# Replacements in a minibinder against an Agaricomycetes peptidyl-prolyl cis-trans isomerase

Target, a peptidyl-prolyl cis-trans isomerase from Agaricomycetes: MTSQVYLDVYIGDKEAHTREQAAYNATEALLSKNASIYGLPSTPQDLTDEQQDILKELDSSLEMRFTPPPPLNAGRIVFELDPSLGLVKTRANFIALCTGEKGTCKNAPTKKLHYIECPMHRVVKGFVAQGGDVTRGDGSGGESIYGGKFNDEKEGLKKKIKRGTLAMANSGKNSNSSQFFVVLTGDETKLSKINGKYVAFGEVKSGWDVLDRLDEFDKSLADTIVKQVKTKTNLKGHLHTYRLCDDVWTFIVKNPSFKMESNEMVSAPKIKIVACKNGDAIEQGKK

Starting binder: GLPELVKKLLFLMEQFAGNGPEEEQRAIEEVFNFINMLIVKAIKTKDPKEAEKLMKDISEILNLLEEVLYTISYNERKEIIEKIEEKMKEIS

Predicted complex (target, then binder):
């Protein structure tokens, strides 16, 4: 009596992806026109840096991209849910949130009691990917199919957490609602802090490549010195961005131990669930 | 030293950016602004004892922020942030 569910995960921003795809397509078109003339490979990904410079000189106004952007649809994670009779409420809640069968949230009537379009609002490299806030989308909310919060099922608290474990997030004992996390790490020092505190109720069966992509560190932020100066035009629409003082920026610039790639902040990619269902329907007749 | 503390600051800024509840993001931003201020003081001071105290304070706040980062429970994160805010008042 093992149940499967899936989450189809998008990673990225649609507007940015469209722009990046257009840049790649334009680069490919320019290369197609000029490859035989200049003795270049036919595929933008195969160009050396010097060969890329030839194209840049041919059209200095063109925004170029030499690799296709990653697809927005990162793929499907399939979870196998623990069949234990000690996890009935947790399992039933998660399945119903995957199908959306319970309609709307009681305490947020404009919101579906359904994971579809929910962000994974908190993804920490080397730790967990957390999502499923069906009411607020940012980690401050959530609602269960039972109308609010529900108690910890002790069988789930006993499970040893490992990479690929699916567990309920909470705000303390007996406060499960809709938020969940998937464990990205096998690092025992990090896992020892969460063992026994969260109801574990499933495991990744397939879609490990999606987990790897969720666990991907944003290299544009990790090795980039970030400086952003608020302007009066940015105050109205400017959301929470982190800034460095000029003196700290100067310290970074003068210290050879820092890499100096860019001084602009790059937005974290958006991650959201775009489809989910009870996996049993999938297994019965379709791939 | 100070370069290592700045590297840890940059890592944490990256991990917190754009994620989580808006109220939490604003609280974290204020902590980062305070750390920036302490780093500026540490860069400018000529008193080695003052520099050492500033770096200790920076390190303690960064360690608490790291604890926030690896805490799943929203209310537990809020409690740690309140601890940080109390420490910032003590330093001020």
């Amino acid at each position: 009596m093992t149940s499967q569910v899936y989450l189809d995960v998008y990673i990225g921003d649609k507007e940015a992806h469209t722009r990046e795809q257009a840049a790649y397509n334009a680069t490919e078109a320019l290369l197609s026109k000029n490859a035989s003339i200049y003795g270049l490979p036919s595929t933008p990904q195969d160009l050396t840096d010097e060969q890329q410079d030839i194209l840049k000189e041919l059209d200095s106004s063109l925004e170029m991209r030499f690799t296709p952007p990653p697809p927005l649809n990162a793929g499907r994670i399939v979870f196998e849910l623990d069949p234990s009779l000690g996890l009935v409420k947790t399992r039933a809640n998660f399945i119903a949130l995957c199908t959306g069968e319970k309609g709307t949230c009681k305490n947020a009537p404009t919101k579906k009691l359904h994971y579809i379009e929910c962000p994974m609002h908190r993804v920490v490299k080397g730790f967990v990917a957390q999502g499923g806030d069906v009411t607020r989308g940012d980690g401050s909310g959530g609602e269960s199919i039972y109308g609010g919060k529900f108690n910890d099922e002790k069988e789930g608290l006993k499970k040893k957490i490992k990479r690929g474990t699916l567990a309920m997030a909470n705000s303390g004992k007996n406060s499960n609602s809709s938020q969940f996390f998937v464990v990205l790490t096998g690092d025992e020092t990090k896992l020892s802090k969460i063992n026994g505190k969260y109801v574990a109720f499933g495991e990744v069966k397939s879609g490990w490549d999606v987990l790897d992509r969720l666990d991907e560190f944003d290299k544009s932020l990790a090795d980039t010195i970030v400086k952003q100066v608020k302007t009066k035009t940015n105050l109205k629409g400017h959301l929470h961005t982190y800034r460095l003082c000029d003196d700290v920026w100067t310290f970074i610039v003068k210290n050879p131990s820092f890499k100096m790639e860019s001084n602009e902040m790059v937005s974290a990619p958006k991650i959201k669930i775009v489809a989910c269902k009870n996996g049993d329907a999938i297994e019965q007749g379709k791939k | 030293g100070l370069p290592e503390l700045v590297k840890k600051l940059l890592f944490l800024m990256e991990q917190f950016a754009g994620n989580g509840p808006e109220e939490e993001q604003r609280a974290i931003e204020e902590v980062f602004n305070f750390i920036n201020m302490l780093i500026v003081k540490a860069i400018k001071t000529k008193d080695p004892k003052e520099a050492e105290k500033l770096m200790k304070d920076i390190s303690e706040i960064l360690n608490l922020l790291e604890e926030v980062l690896y805490t799943i429970s929203y209310n537990e994160r809020k409690e740690i942030i309140e601890k940080i805010e109390e420490k910032m008042k003590e330093i001020s």

All structures and binding changes described here came from computational prediction, and none was observed in an experiment.

## 1. Ile72Lys

The binder received the replacement Ile72Lys, and the predicted outcome was a large decline in binding. Ile72, in the loop after the third helix, had nestled among the target's Phe127, Val128, Ala169, Phe181, Ile194 and Tyr198. With lysine, the model could not place the binder reliably. This largely hydrophobic pocket probably could not compensate for burying a charge. The starting design remained the parent, the best design so far.

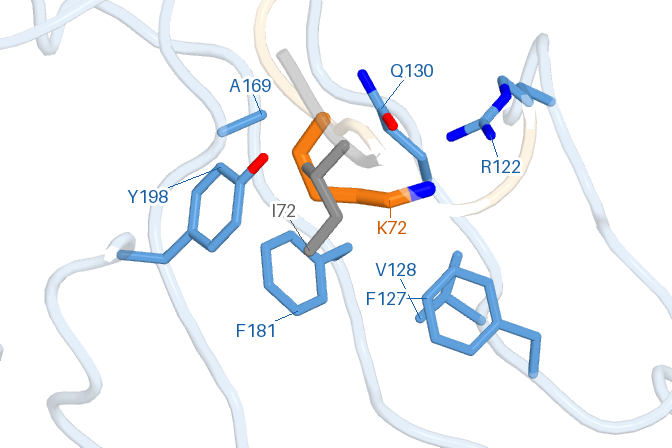
Ile72Lys near the target's Phe127, Val128, Phe181 and Tyr198, with the old side chain gray, the new one orange and target residues blue. Only one of the repeated predictions is pictured each time, with dashes for its possible hydrogen bonds; only those that persist from model to model count as bonds in the text.

## 2. Gln15Trp

Swapped into the parent, Gln15Trp impaired predicted binding. Gln15, in the first helix, had only grazed the target's Val123, Val124 and Lys125. Tryptophan lay against the target's Arg122 and Val124 and hydrogen-bonded to the Val123 backbone. However, binder Gly20 lost its backbone bond to target His121, and binder Ile72 lost touch with target Ile194. The bulky ring may have disturbed more than it added, and it was dropped.

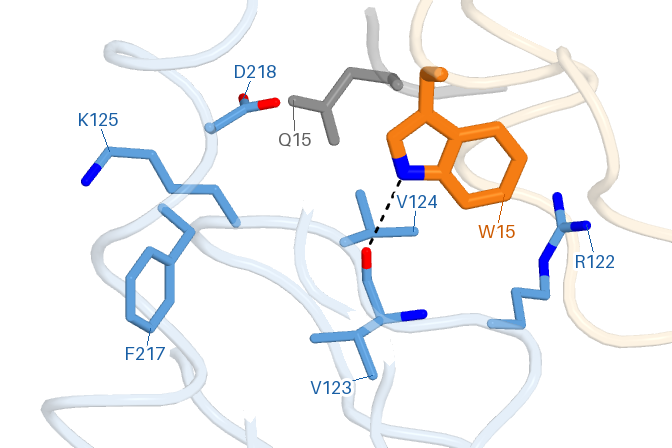
Gln15Trp beside the target's Arg122, Val123, Val124 and Lys125.

## 3. Leu69Pro, Tyr70Pro and Ser73Asp

The variant combining Leu69Pro, Tyr70Pro and Ser73Asp was predicted to bind far more loosely than the parent. At the end of the binder's third helix, Pro69 lost leucine's backbone hydrogen bond to target Arg122, while Pro70 traded the target's Val124, Phe127 and Lys190 for Phe181, Ile194 and Tyr198. Binder Asp73 stayed against target Ser171, and the binder as a whole moved. Proline lacks a backbone amide hydrogen, so the pair may have distorted the helix, but this variant could not apportion blame. The parent was retained.

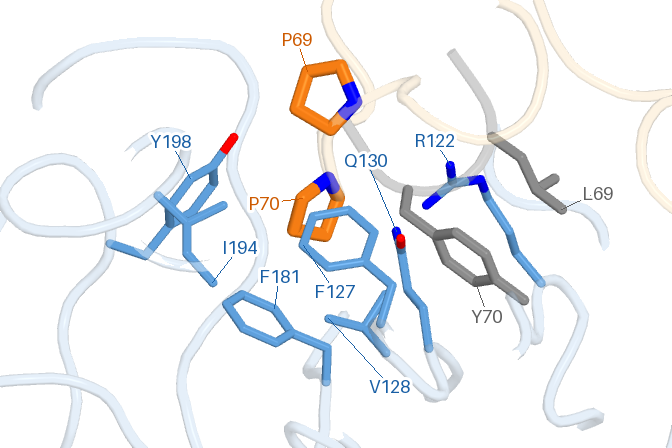
Leu69Pro and Tyr70Pro near the target's Arg122, Phe127, Phe181 and Tyr198, with the old binder laid onto the new pose.

## 4. Tyr70Ile

With Tyr70Ile included, predicted binding tracked the parent closely. Isoleucine kept the contact with target Phe127 and reached Lys193 in place of Val124 and Lys190. Neither tyrosine's ring nor its hydroxyl seemed essential when another hydrophobic residue capable of normal backbone bonding took over. Tyr70 stayed.

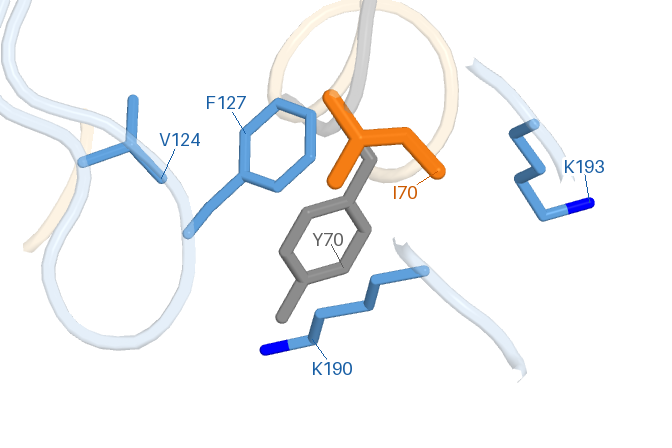
Tyr70Ile with the target's Val124, Phe127, Lys190 and Lys193.

## 5. Glu14Val

Glu14Val appeared to have no effect on predicted binding. In the binder's first helix, Glu14 had hydrogen-bonded to the backbone of target Ala222 while sitting near the like-charged Asp218. Valine instead touched the target's Leu221, Met265 and Ser267. Less repulsion and new packing may have just offset the lost bond. The parent was unchanged.

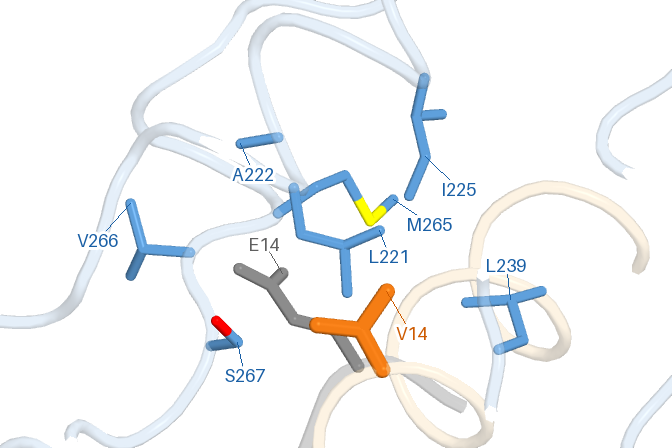
Glu14Val among the target's Leu221, Ala222, Met265 and Ser267.

## 6. Ser73Asp

Introducing Ser73Asp alone raised the binder's predicted affinity. This loop residue still rested against target Ser171, but gained a hydrogen bond to the backbone of target Gly172. A carboxylate is a good acceptor for an exposed backbone amide, which plausibly helped. The binder also settled differently, with its Leu2 and Val6 moving from target Phe251 to Trp249. The result pointed to the prolines as the trouble in variant 3, and this design became the parent.

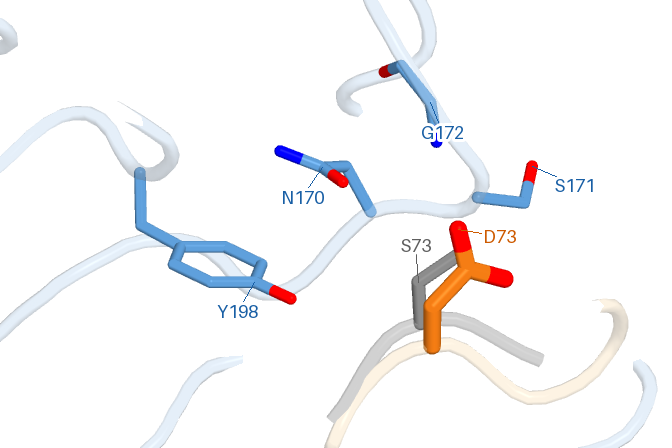
Ser73Asp beside the target's Asn170, Ser171, Gly172 and Tyr198.

## 7. Asn36Gln

The next replacement was Asn36Gln, and the predicted outcome was a decline in binding. Asn36, in the binder's second helix, had hydrogen-bonded to the backbone of target Phe258. Glutamine bonded instead to the backbones of target Arg243 and Cys245, and the binder's first helix returned from target Trp249 to Phe251, much as in the starting design. The longer amide may have suited the parent's arrangement less well, so Asn36 was kept.

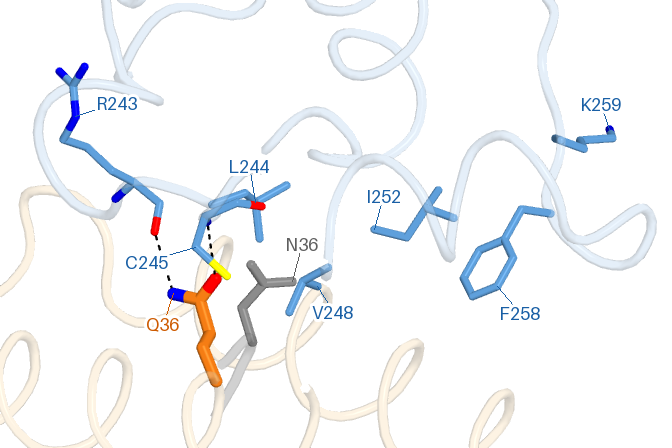
Asn36Gln with the target's Arg243, Cys245, Val248 and Phe258.

## 8. Asn19Gln

Placed in the parent, Asn19Gln weakened predicted binding. Asn19, in the loop after the first helix, had hydrogen-bonded to target Lys219 and to the backbone of target Val123. Glutamine kept the Val123 bond but lost contact with Lys219, and the binder's first helix again slid toward target Phe251. In this background, the lost contact and the movement may together have been costly. The parent stood.

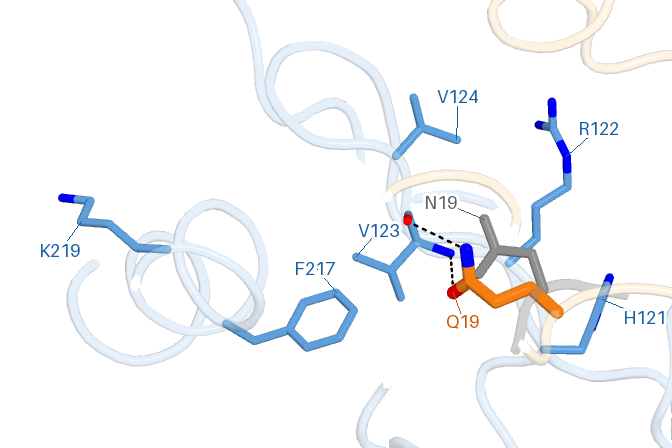
Asn19Gln near the target's Arg122, Val123 and Lys219.

## 9. Phe11Tyr, Asn19Gln and Val40Ala

Together, Phe11Tyr, Asn19Gln and Val40Ala gave a binder predicted to be looser than the parent. Position 11, in the first helix, went from no steady contact to brushing target Lys125. Gln19 again lacked contact with target Lys219, and position 40, in the second helix, left target Pro256 for Asp247 as the binder moved. Since Asn19Gln alone had produced a decline, the effects of the other two remained unclear. None was carried forward.

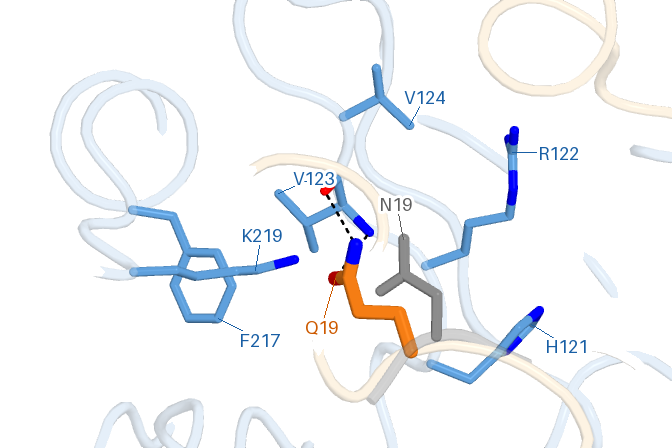
Asn19Gln, as modelled in this variant, beside the target's Arg122, Val123 and Lys219.

## 10. Ile43Phe

Carrying Ile43Phe, the binder was expected to perform much like the parent. Both side chains reached from the second helix to the target's Trp249 and Val253. This hydrophobic patch apparently accommodated a ring without rewarding the extra bulk, and Ile43 stayed.

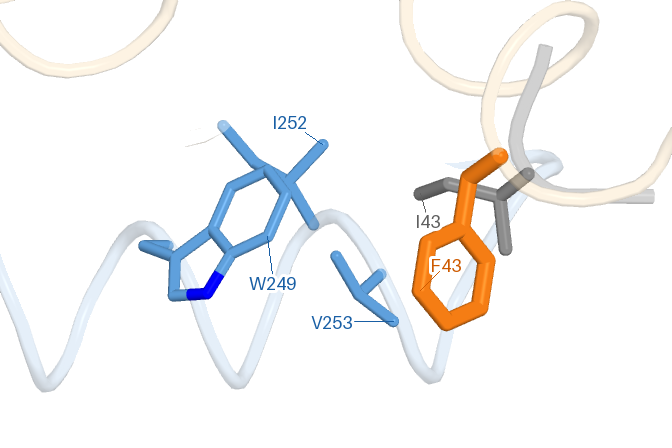
Ile43Phe against the target's Trp249, Ile252 and Val253.

## 11. Asn75Asp

Asn75Asp appeared to leave predicted binding unchanged. Both residues, early in the binder's fourth helix, made only glancing contact with target Ser171. The added charge seemed to find no partner, in contrast to the aspartate two positions earlier. Asn75 was retained.

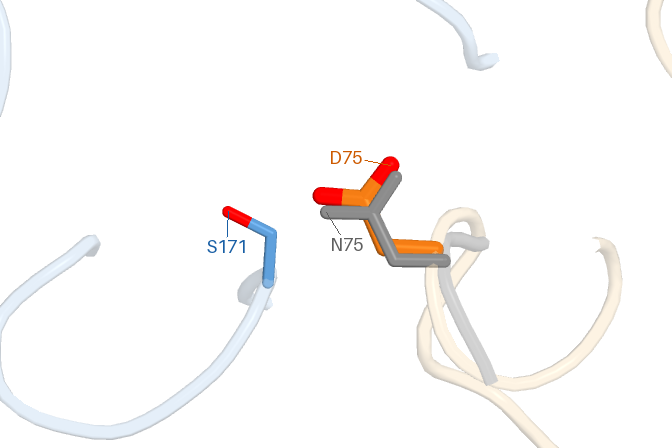
Asn75Asp beside the target's Ser171.

## 12. Asn19Gln, Lys44Asn and Tyr74Arg

Introducing Asn19Gln, Lys44Asn and Tyr74Arg together raised predicted affinity. Binder Gln19 kept its bond to the target's Val123 backbone and this time lay against Lys219, though without a hydrogen bond to it. Asn44, in the second helix, gave up lysine's contact with target Pro256. Arg74, in the fourth helix, kept tyrosine's contact with target Ser140, added Ser171, and formed a backbone-to-backbone bond with target Asn170.

Nearby, binder Asp73 gained a hydrogen bond through its backbone to target Tyr198, and binder Asn75 gained one to the target's Ser171 backbone. Closer seating of this segment was a plausible explanation, but neither Tyr74Arg nor Lys44Asn was tested alone, so neither could take the credit. All three replacements entered the new parent, including the glutamine that had been unfavorable by itself.

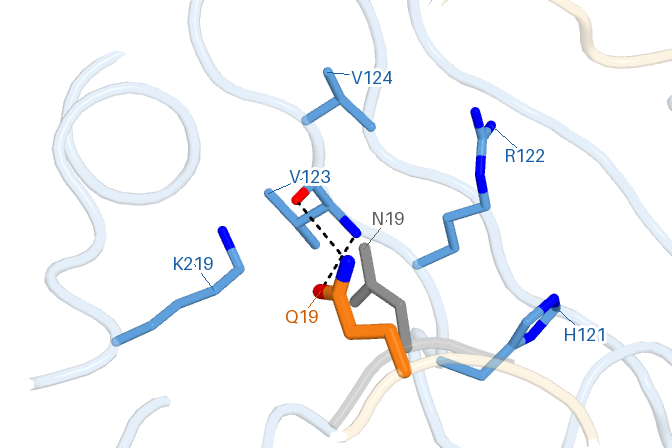
Asn19Gln, as modelled in this variant, with the target's Arg122, Val123 and Lys219.

## 13. Val6Phe

The binder was next given Val6Phe, and the predicted outcome was essentially no change in binding. Val6, in the first helix, had touched target Trp249, and phenylalanine also reached Val248 and Ile252. Meanwhile, binder Glu29 lost its packing against target Ser262. As at position 43, a larger hydrophobic residue brought no evident benefit, and it was not kept.

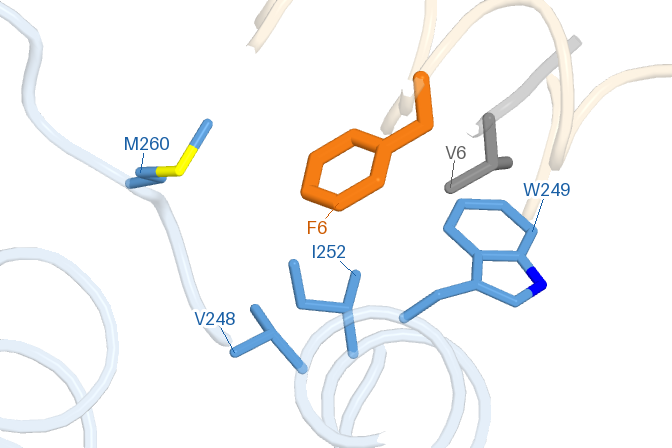
Val6Phe against the target's Val248, Trp249 and Ile252.

## 14. Pro21Lys

Swapping Pro21Lys into the parent impaired predicted binding. Like proline, lysine reached from the loop before the second helix to the target's Asp138 and Ser140, and it added a backbone-to-backbone bond with Asp138. Yet binder Ile72 lost target Ala169, and binder Arg74 lost its hold on target Asn170 and Ser171. Proline's rigidity may have helped keep that neighboring segment seated, and Pro21 stayed.

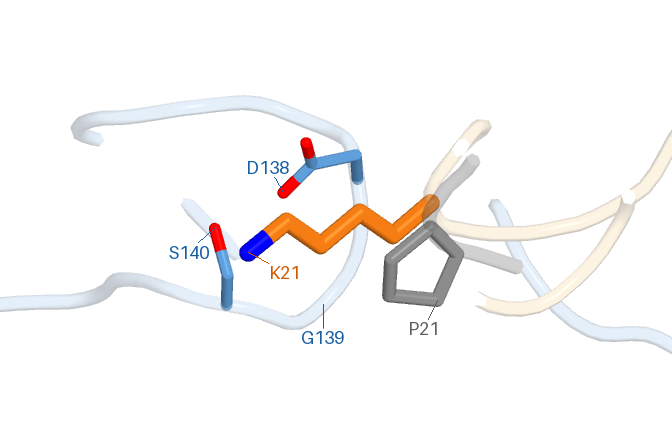
Pro21Lys beside the target's Asp138, Gly139 and Ser140.

## 15. Arg26Gln

The Arg26Gln variant was predicted to bind on par with the parent. Neither side chain at this position in the second helix engaged the target consistently, which probably explained why removing the charge mattered so little. The parent was kept.

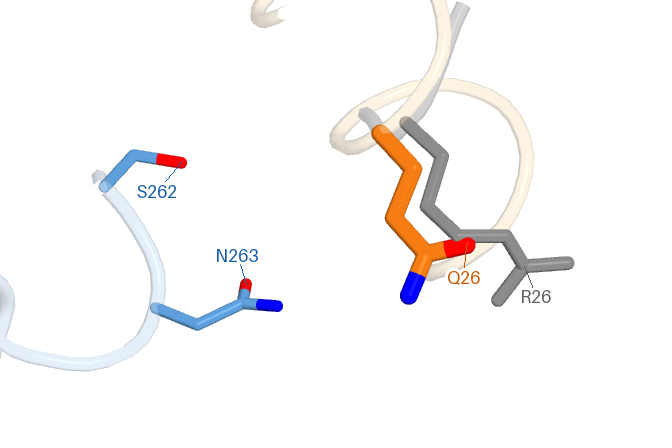
Arg26Gln with the target's Ser262 and Asn263.

## 16. Glu29Arg

With Glu29Arg present, the binder was expected to match the parent closely. Glu29, in the second helix, had hydrogen-bonded to both the side chain and backbone of target Ser262. Arginine lost those bonds but lay against the target's Met260 and Ser262, while binder Arg74 gained a bond to the target's Gly139 backbone. Gains and losses may have balanced, and the replacement was not adopted.

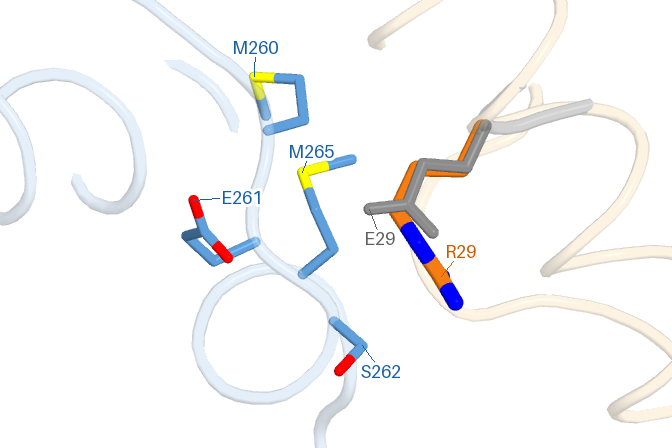
Glu29Arg near the target's Met260, Glu261, Ser262 and Met265.

## The final design

The best design was variant 12, which differed from the start by Asn19Gln, Lys44Asn, Ser73Asp and Tyr74Arg. It was predicted to bind far better than the starting binder, with a confidently modelled interface.

Final binder: GLPELVKKLLFLMEQFAGQGPEEEQRAIEEVFNFINMLIVKAINTKDPKEAEKLMKDISEILNLLEEVLYTIDRNERKEIIEKIEEKMKEIS

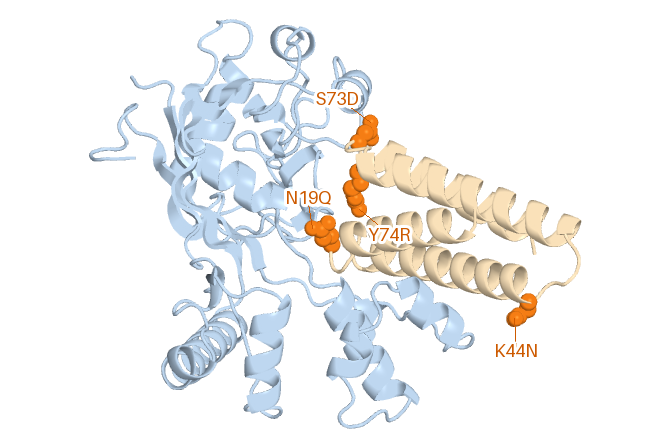
The whole final complex, with the target pale blue, the binder pale orange and side chains that differ from the start as orange spheres.

## What this target wants from a binder

The predictions favored an interface centered on binder positions 69 to 75. They called for a hydrophobic side chain such as isoleucine at 72, in the pocket lined by the target's Phe127, Val128, Ala169, Phe181 and Tyr198, and for aspartate at 73 to bond with the target's Gly172 backbone. Tyrosine and isoleucine served equally at 70. Arginine at 74, beside target Asn170 and Ser171, was favored as part of a set with Gln19 and Asn44.

Elsewhere, the predictions favored binder Pro21 against target Asp138 and Ser140, and binder Asn36 bonded to the target's Phe258 backbone. Modest hydrophobic residues at binder positions 6 and 43 sufficed for the target's Trp249 and Val253 patch, while positions 14, 26, 29 and 75 tolerated the changes of charge tried.

The replacements to avoid, by these predictions, were lysine at 72 and paired prolines at 69 and 70 above all, followed by tryptophan at 15, lysine at 21, glutamine at 36, and glutamine at 19 on its own. New local contacts were a poor guide when they came at the expense of contacts around the pocket and the target's Ser171 loop.